# Reading a minibinder's interface with a cyanobacterial arsenate reductase

An exposed proline is the landmark of this binding site on glutaredoxin arsenate reductase from Cyanophyceae. Its ring sits in a helix, with valines and a phenylalanine nearby and loops that offer backbone groups for hydrogen bonding. A 93-residue minibinder lays its strands across this surface. Every structure and outcome here is a computed prediction, and none comes from an experiment.

Target sequence: MKKVMFVCKRNSCRSQMAEGFAKTLGAGKIAVTSCGLESSRVHPTAIAMMEEVGIDISGQTSDPIENFNADDYDVVISLCGCGVNLPPEWVTQEIFEDWQLEDPDGQSLEVFRTVRGQVKERVENLIAKIS

Starting binder: QLSDEEIAERLLKIAEKIIKKYNLEEQGILAMEIEGNILIIYMGNYEPDKFYKELFEIIDTDEYIVVIFRDEKGKILKIVIRDKRKRRRRKSQ

Co-folded model of the target and the binder:
Amino acid sequence: MKKVMFVCKRNSCRSQMAEGFAKTLGAGKIAVTSCGLESSRVHPTAIAMMEEVGIDISGQTSDPIENFNADDYDVVISLCGCGVNLPPEWVTQEIFEDWQLEDPDGQSLEVFRTVRGQVKERVENLIAKIS
Amino acid sequence: QLSDEEIAERLLKIAEKIIKKYNLEEQGILAMEIEGNILIIYMGNYEPDKFYKELFEIIDTDEYIVVIFRDEKGKILKIVIRDKRKRRRRKSQ
Repeated sequence: MKKVMFVCKRNSCRSQMAEGFAKTLGAGKIAVTSCGLESSRVHPTAIAMMEEVGIDISGQTSDPIENFNADDYDVVISLCGCGVNLPPEWVTQEIFEDWQLEDPDGQSLEVFRTVRGQVKERVENLIAKIS
Repeated sequence: QLSDEEIAERLLKIAEKIIKKYNLEEQGILAMEIEGNILIIYMGNYEPDKFYKELFEIIDTDEYIVVIFRDEKGKILKIVIRDKRKRRRRKSQ
């Protein structure tokens, strides 16, 4: 079973939605967590946007990357274009991708839903590739 | 299995080959460092296609993972090289 880490700068929006989709769509196939270069909180809008599609992420947490060991993960995904700023062990695991998705924080709900859709599609493709 | 010292020695030899081949000041290499089994090269302004081609004459991708970061204009910012033989895994259950 592949272990997947999703990374954003603050672990509040994009990586939380990715964790939610990946836990739901990859249940029994992959092990999933998320973290940030900084800790913050799960953004209330991300919770609301995921609730719209039937996924409850309210129990997820925002955690700093320092809490984790990169060698515990097979697949590392940056959602934010942050790969250049990640500690080097995080970008040299079996699979590293930087999806470089737009930050929906502070933008319209329409932008948020667009980014949510992009996250879902990327997660679906990832699960198909690593399963 | 290679020891930590043997891994560091191999990375130092790669760094030496890069220094000799590229003349750091002319090729825009700002710094290099080694952290465990990882060599990091910080770049200024170097044309990616030429550097990429020449780099893989030095580095055996069967033994090393190479990750290249670029800016929006395609210029290389940073290169990370990890020795594959030091990657540790929890044993399977």

At the start, binder I38 and I40 meet that proline, target P88, while binder F69 lies against target G83, V84, V91 and F96. Each design below makes one substitution in the parent, meaning the best binder so far, and is compared with it.

## The binder's loop near target V84 and N85

The E54S substitution is predicted to improve binding greatly over the starting design. In this binder loop, glutamate makes no lasting contact, whereas serine rests against target V84 and forms a backbone hydrogen bond to target Q100. The whole binder shifts, bringing its Y52 onto target V84 and its F56 onto target F96. Removing a long, charged side chain may let the loop settle against a nonpolar surface. This design becomes the parent.

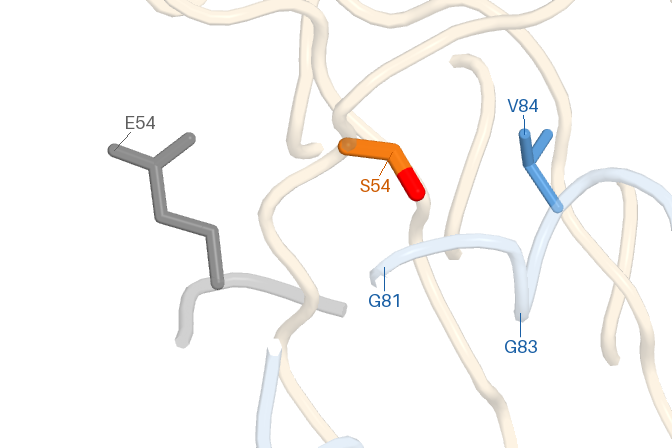
E54S is shown with the old binder laid onto the new pose, the old side chain in gray, the new one in orange, and target G81, G83 and V84 in blue. Throughout, dashed lines are the polar contacts of just the one model drawn; some don't hold up in repeat predictions, and the text doesn't count them.

After K50E, the modelled interface is about as stable as before. The loop lysine has a backbone hydrogen bond to target N85, which glutamate only grazes, and binder R82 loses a hydrogen bond to target T92. Neither these bonds nor the charge at position 50 seems decisive, and the parent keeps lysine.

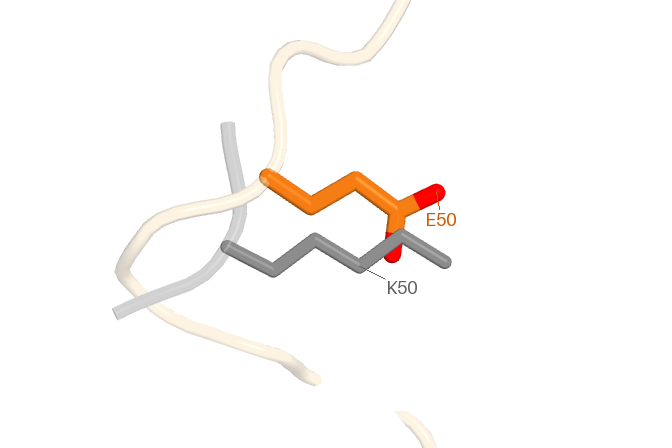
K50E is shown in close-up, with no target residue near enough to be drawn.

## The binder's sheet and a neighboring loop

With I38M in place, the binder is expected to match the parent. On strand 2, both isoleucine and methionine lie against target P88 and E89. A branched and an unbranched nonpolar side chain apparently serve equally well, and isoleucine stays.

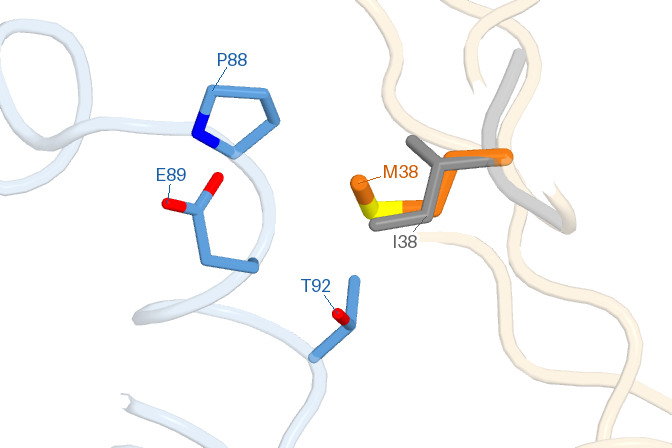
I38M is shown beside target P88, E89 and T92.

Bearing F69H, the binder is predicted to bind less strongly. Phenylalanine reaches from strand 4 to target G83, V84, V91 and F96, but histidine retains only the valines. Its smaller, more polar ring probably covers this hydrophobic patch less well, and it is not carried forward.

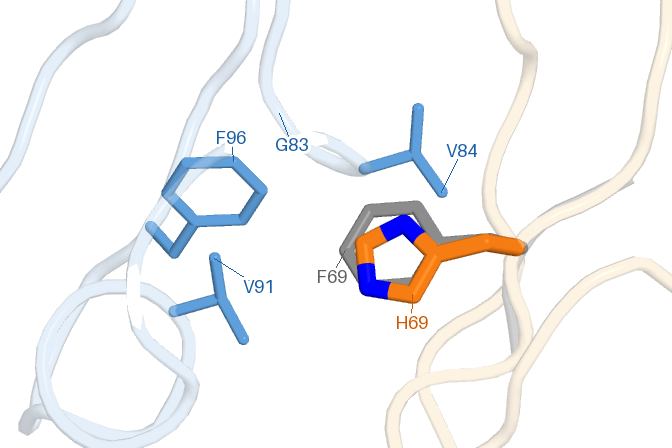
F69H is shown among target G83, V84, V91 and F96.

The I65L substitution does essentially nothing to predicted binding. Either isomer leans from strand 4 onto target T92, which suggests that the position of the branch matters little. The parent is unchanged.

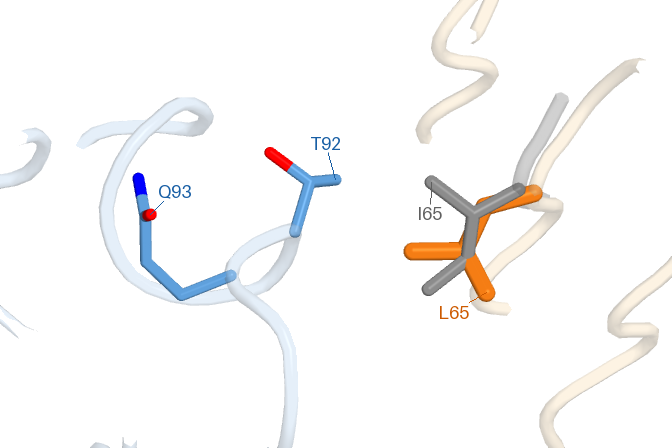
I65L is shown beside target T92 and Q93.

The computed interface after Y46F is plausibly as stable as the parent's. This loop tyrosine only brushes target V84 and N85, and phenylalanine brushes V84 alone. The hydroxyl seems to add little at such a peripheral position. Tyrosine remains.

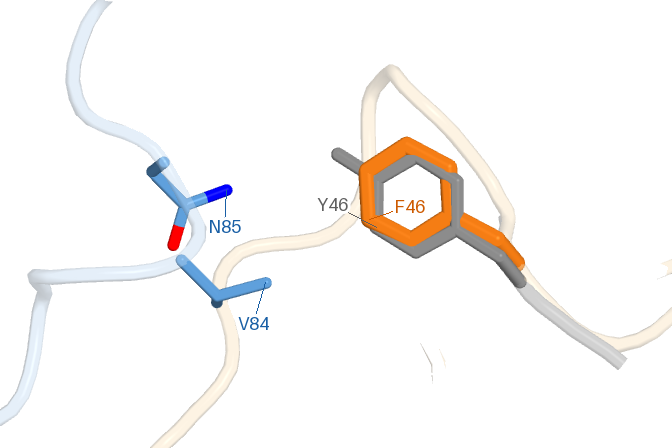
Y46F is shown near target V84 and N85.

With K78W in place, the binder is predicted to underperform the parent. Lysine on strand 5 lies along target V84 and hydrogen-bonds to its backbone. Tryptophan does both and also reaches target P88, but binder I38 loses its contact with that proline. The bulky ring may disturb packing already in place, so lysine is retained.

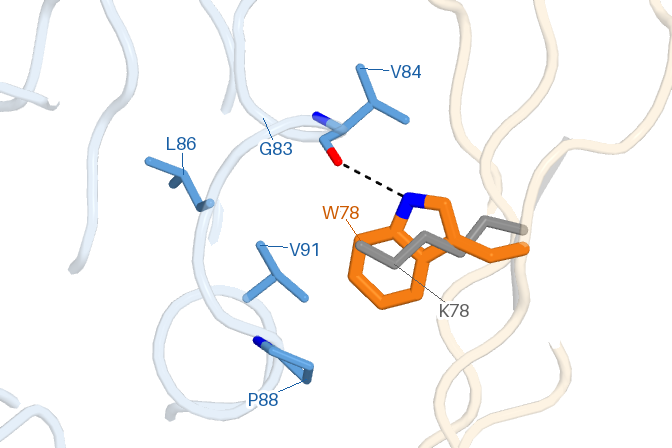
K78W is shown with target G83, V84, L86, P88 and V91.

Carrying V67L, the binder has weaker predicted binding. Valine on strand 4 contacts target V91, and leucine extends to target T92 and F96 as well. The added contacts do not explain the decline, although the longer side chain might crowd the interface. The parent keeps valine.

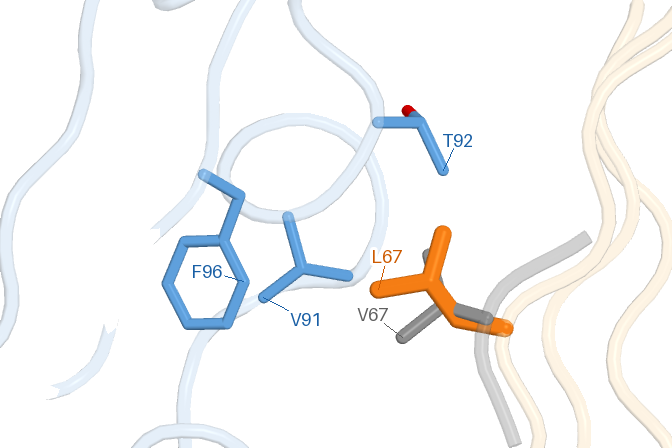
V67L is shown beside target V91, T92 and F96.

## Facing target P88 and F96

The I40M substitution leaves predicted binding essentially unchanged. Methionine, like isoleucine, reaches from strand 2 to target P88. Its extra length and flexibility find no new partner, and it is not adopted.

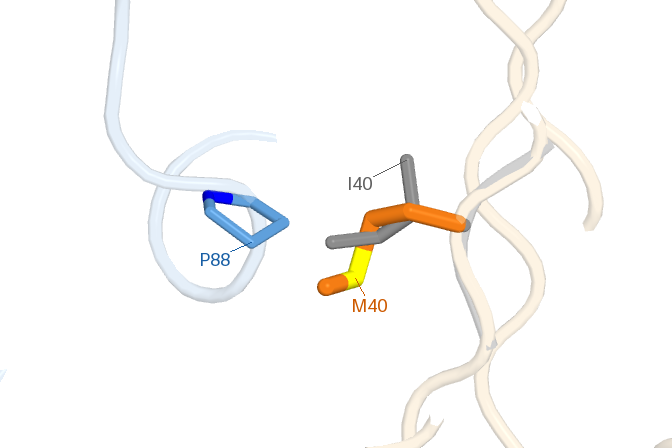
I40M is shown against target P88.

After I40V, the modelled interface is plausibly more stable. Valine meets target P88 just as isoleucine does, so the contacts alone give no reason. Being one carbon smaller, it may let the sheet sit more comfortably over the rigid ring. The parent is now E54S+I40V.

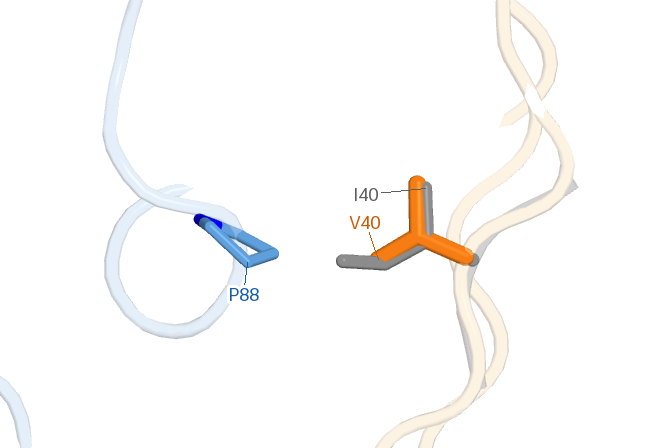
I40V is shown against target P88.

With F56A in place, the binder is expected to outbind the parent. Phenylalanine on strand 3 lies across target F96, E97 and D98, whereas alanine scarcely reaches F96. Binder S54 gains hydrogen bonds to the backbone of target G81 and V84, and binder Y52 takes over from K50 in making a backbone hydrogen bond to target N85. Binder S54 gives up its bond to target Q100, and binder V67 leaves target V91.

One reading is that removing a large ring from a partly acidic surface lets the adjoining loop fit the target backbone better. The parent becomes E54S+I40V+F56A.

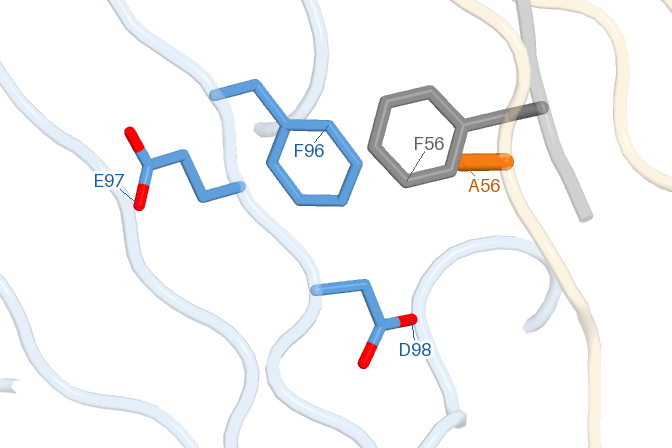
F56A is shown beside target F96, E97 and D98.

## Around target V91 and T92

Bearing R82Y, the binder is predicted to hold the target less tightly. Arginine on strand 5 rests on target T92 and hydrogen-bonds to its backbone. Tyrosine keeps the packing without the bond, and binder V80 loses touch with T92. A flexible hydrogen-bond donor probably suits this edge better than a stiff ring, and arginine stays.

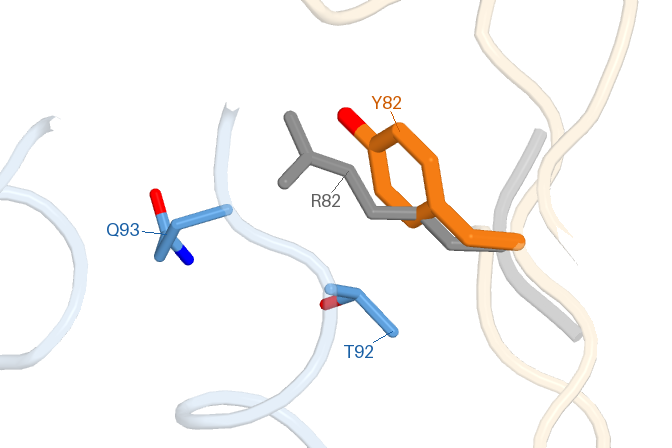
R82Y is shown beside target T92 and Q93.

The F69I substitution sharply reduces predicted binding. Of target G83, V84, V91 and F96, all touched by phenylalanine, isoleucine reaches only V84. New contacts from binder Y46, K53 and S54 to target V84, Q100 and G83, respectively, do not compensate. Taken with the histidine result, this suggests that the position needs both breadth and nonpolar character. Phenylalanine is kept.

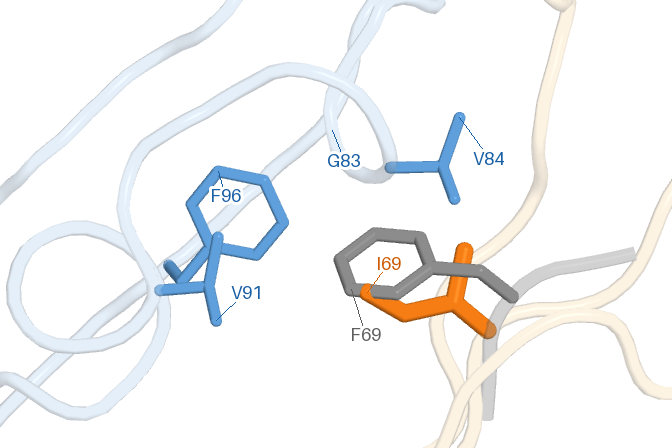
F69I is shown among target G83, V84, V91 and F96.

After I65V, the computed interface is about as stable as before. In this parent, isoleucine only skims target T92 and Q93. Valine settles on T92, and binder R82 gains a hydrogen bond to Q93, without evident benefit. As with leucine, the position seems tolerant, and the parent stands.

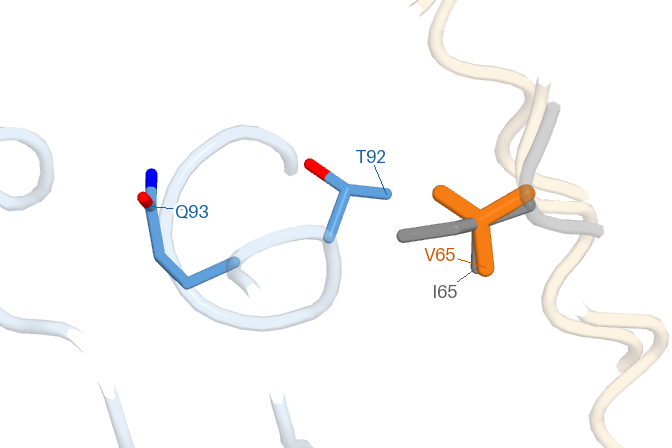
I65V is shown beside target T92 and Q93.

## The target's loops and the helix beside them

With F51E in place, the binder appears to match the parent in predicted affinity. The loop phenylalanine contacts target K9, L37, C82 and N85, while glutamate forms a salt bridge with K9. Binder Y46 and P48 gain hydrogen bonds to target N85 as binder Y52 loses its own, and Y46 also settles onto target V84. The new interactions seem to balance the lost ones. The substitution is not carried forward.

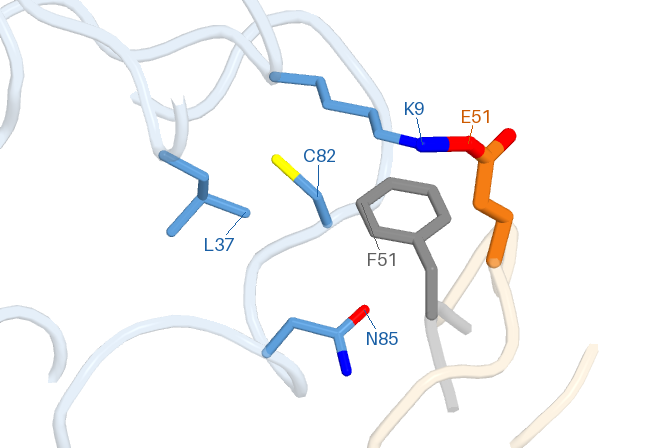
F51E is shown with target K9, L37, C82 and N85.

Carrying V40Y, the binder is predicted to bind far less strongly. Tyrosine touches target P88 as valine does, so the explanation probably lies in size. Valine fares best here, isoleucine and methionine are intermediate, and a large ring may be too much to accommodate. Valine remains.

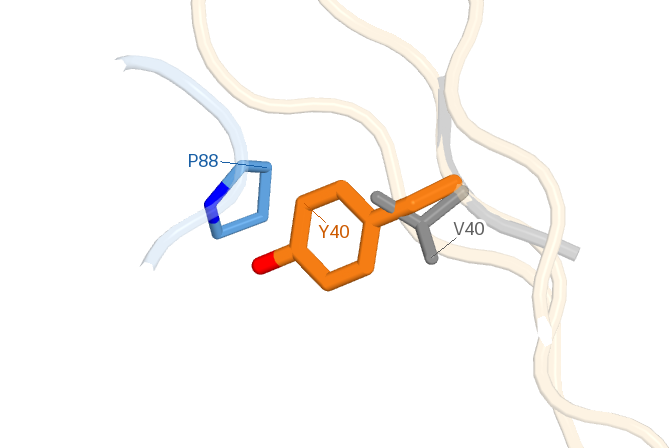
V40Y is shown against target P88.

The L77Q substitution reduces predicted binding. Leucine on strand 5 lies against target V84, but glutamine finds no stable partner. Hydrogen bonds from binder Y52 to target N85 and from binder S54 to target V84 also disappear, although S54 regains target Q100 and binder A56 meets target F96. Leucine's nonpolar cover over V84 may help hold the loop in position, and the parent retains it.

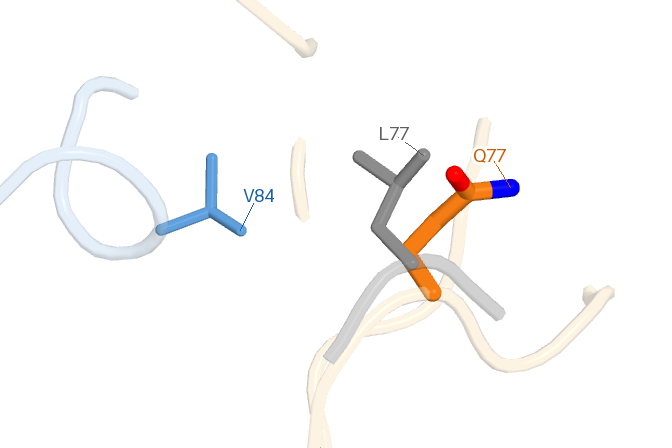
L77Q is shown beside target V84.

## What this target wants from a binder

The best design overall is E54S+I40V+F56A. It has a confidently modelled interface and is predicted to bind far better than the starting design.

Final binder: QLSDEEIAERLLKIAEKIIKKYNLEEQGILAMEIEGNILVIYMGNYEPDKFYKSLAEIIDTDEYIVVIFRDEKGKILKIVIRDKRKRRRRKSQ

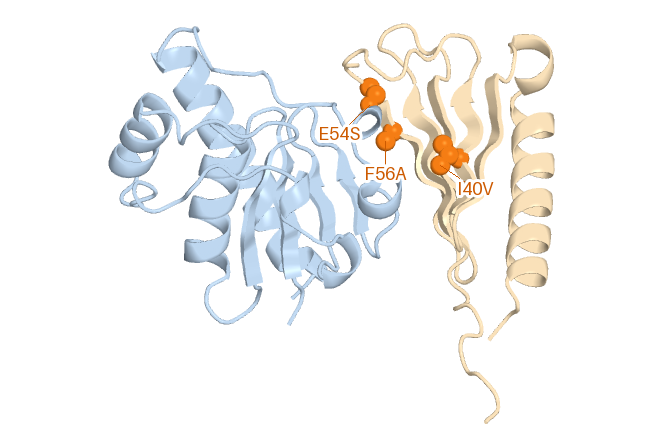
The whole final complex is shown with the target in pale blue, the binder in pale orange, and the side chains of E54S+I40V+F56A as orange spheres.

The predictions favor a closely fitted nonpolar face over target V84, P88, V91 and F96. On the binder, that means a broad phenylalanine ring at 69, leucine at 77 and compact valines at 40 and 67. Binder I38 and V80 complete the packing around the proline, though V80 is never varied.

Around that core, they favor small binder residues, serine at 54 and alanine at 56, with the loop hydrogen-bonding to target G81, V84 and N85. Long, flexible donors suit binder positions 78 and 82, where lysine and arginine reach the backbone of target V84 and T92. Binder positions 38, 46, 50, 51 and 65 tolerate the alternatives tried.

The predictions argue against aromatic bulk at binder positions 40, 56, 78 and 82, a longer side chain at 67, glutamate at 54, polar glutamine at 77, and a smaller or more polar residue at 69. At this site, a side chain that touches more of the target helps only if its neighbors still fit.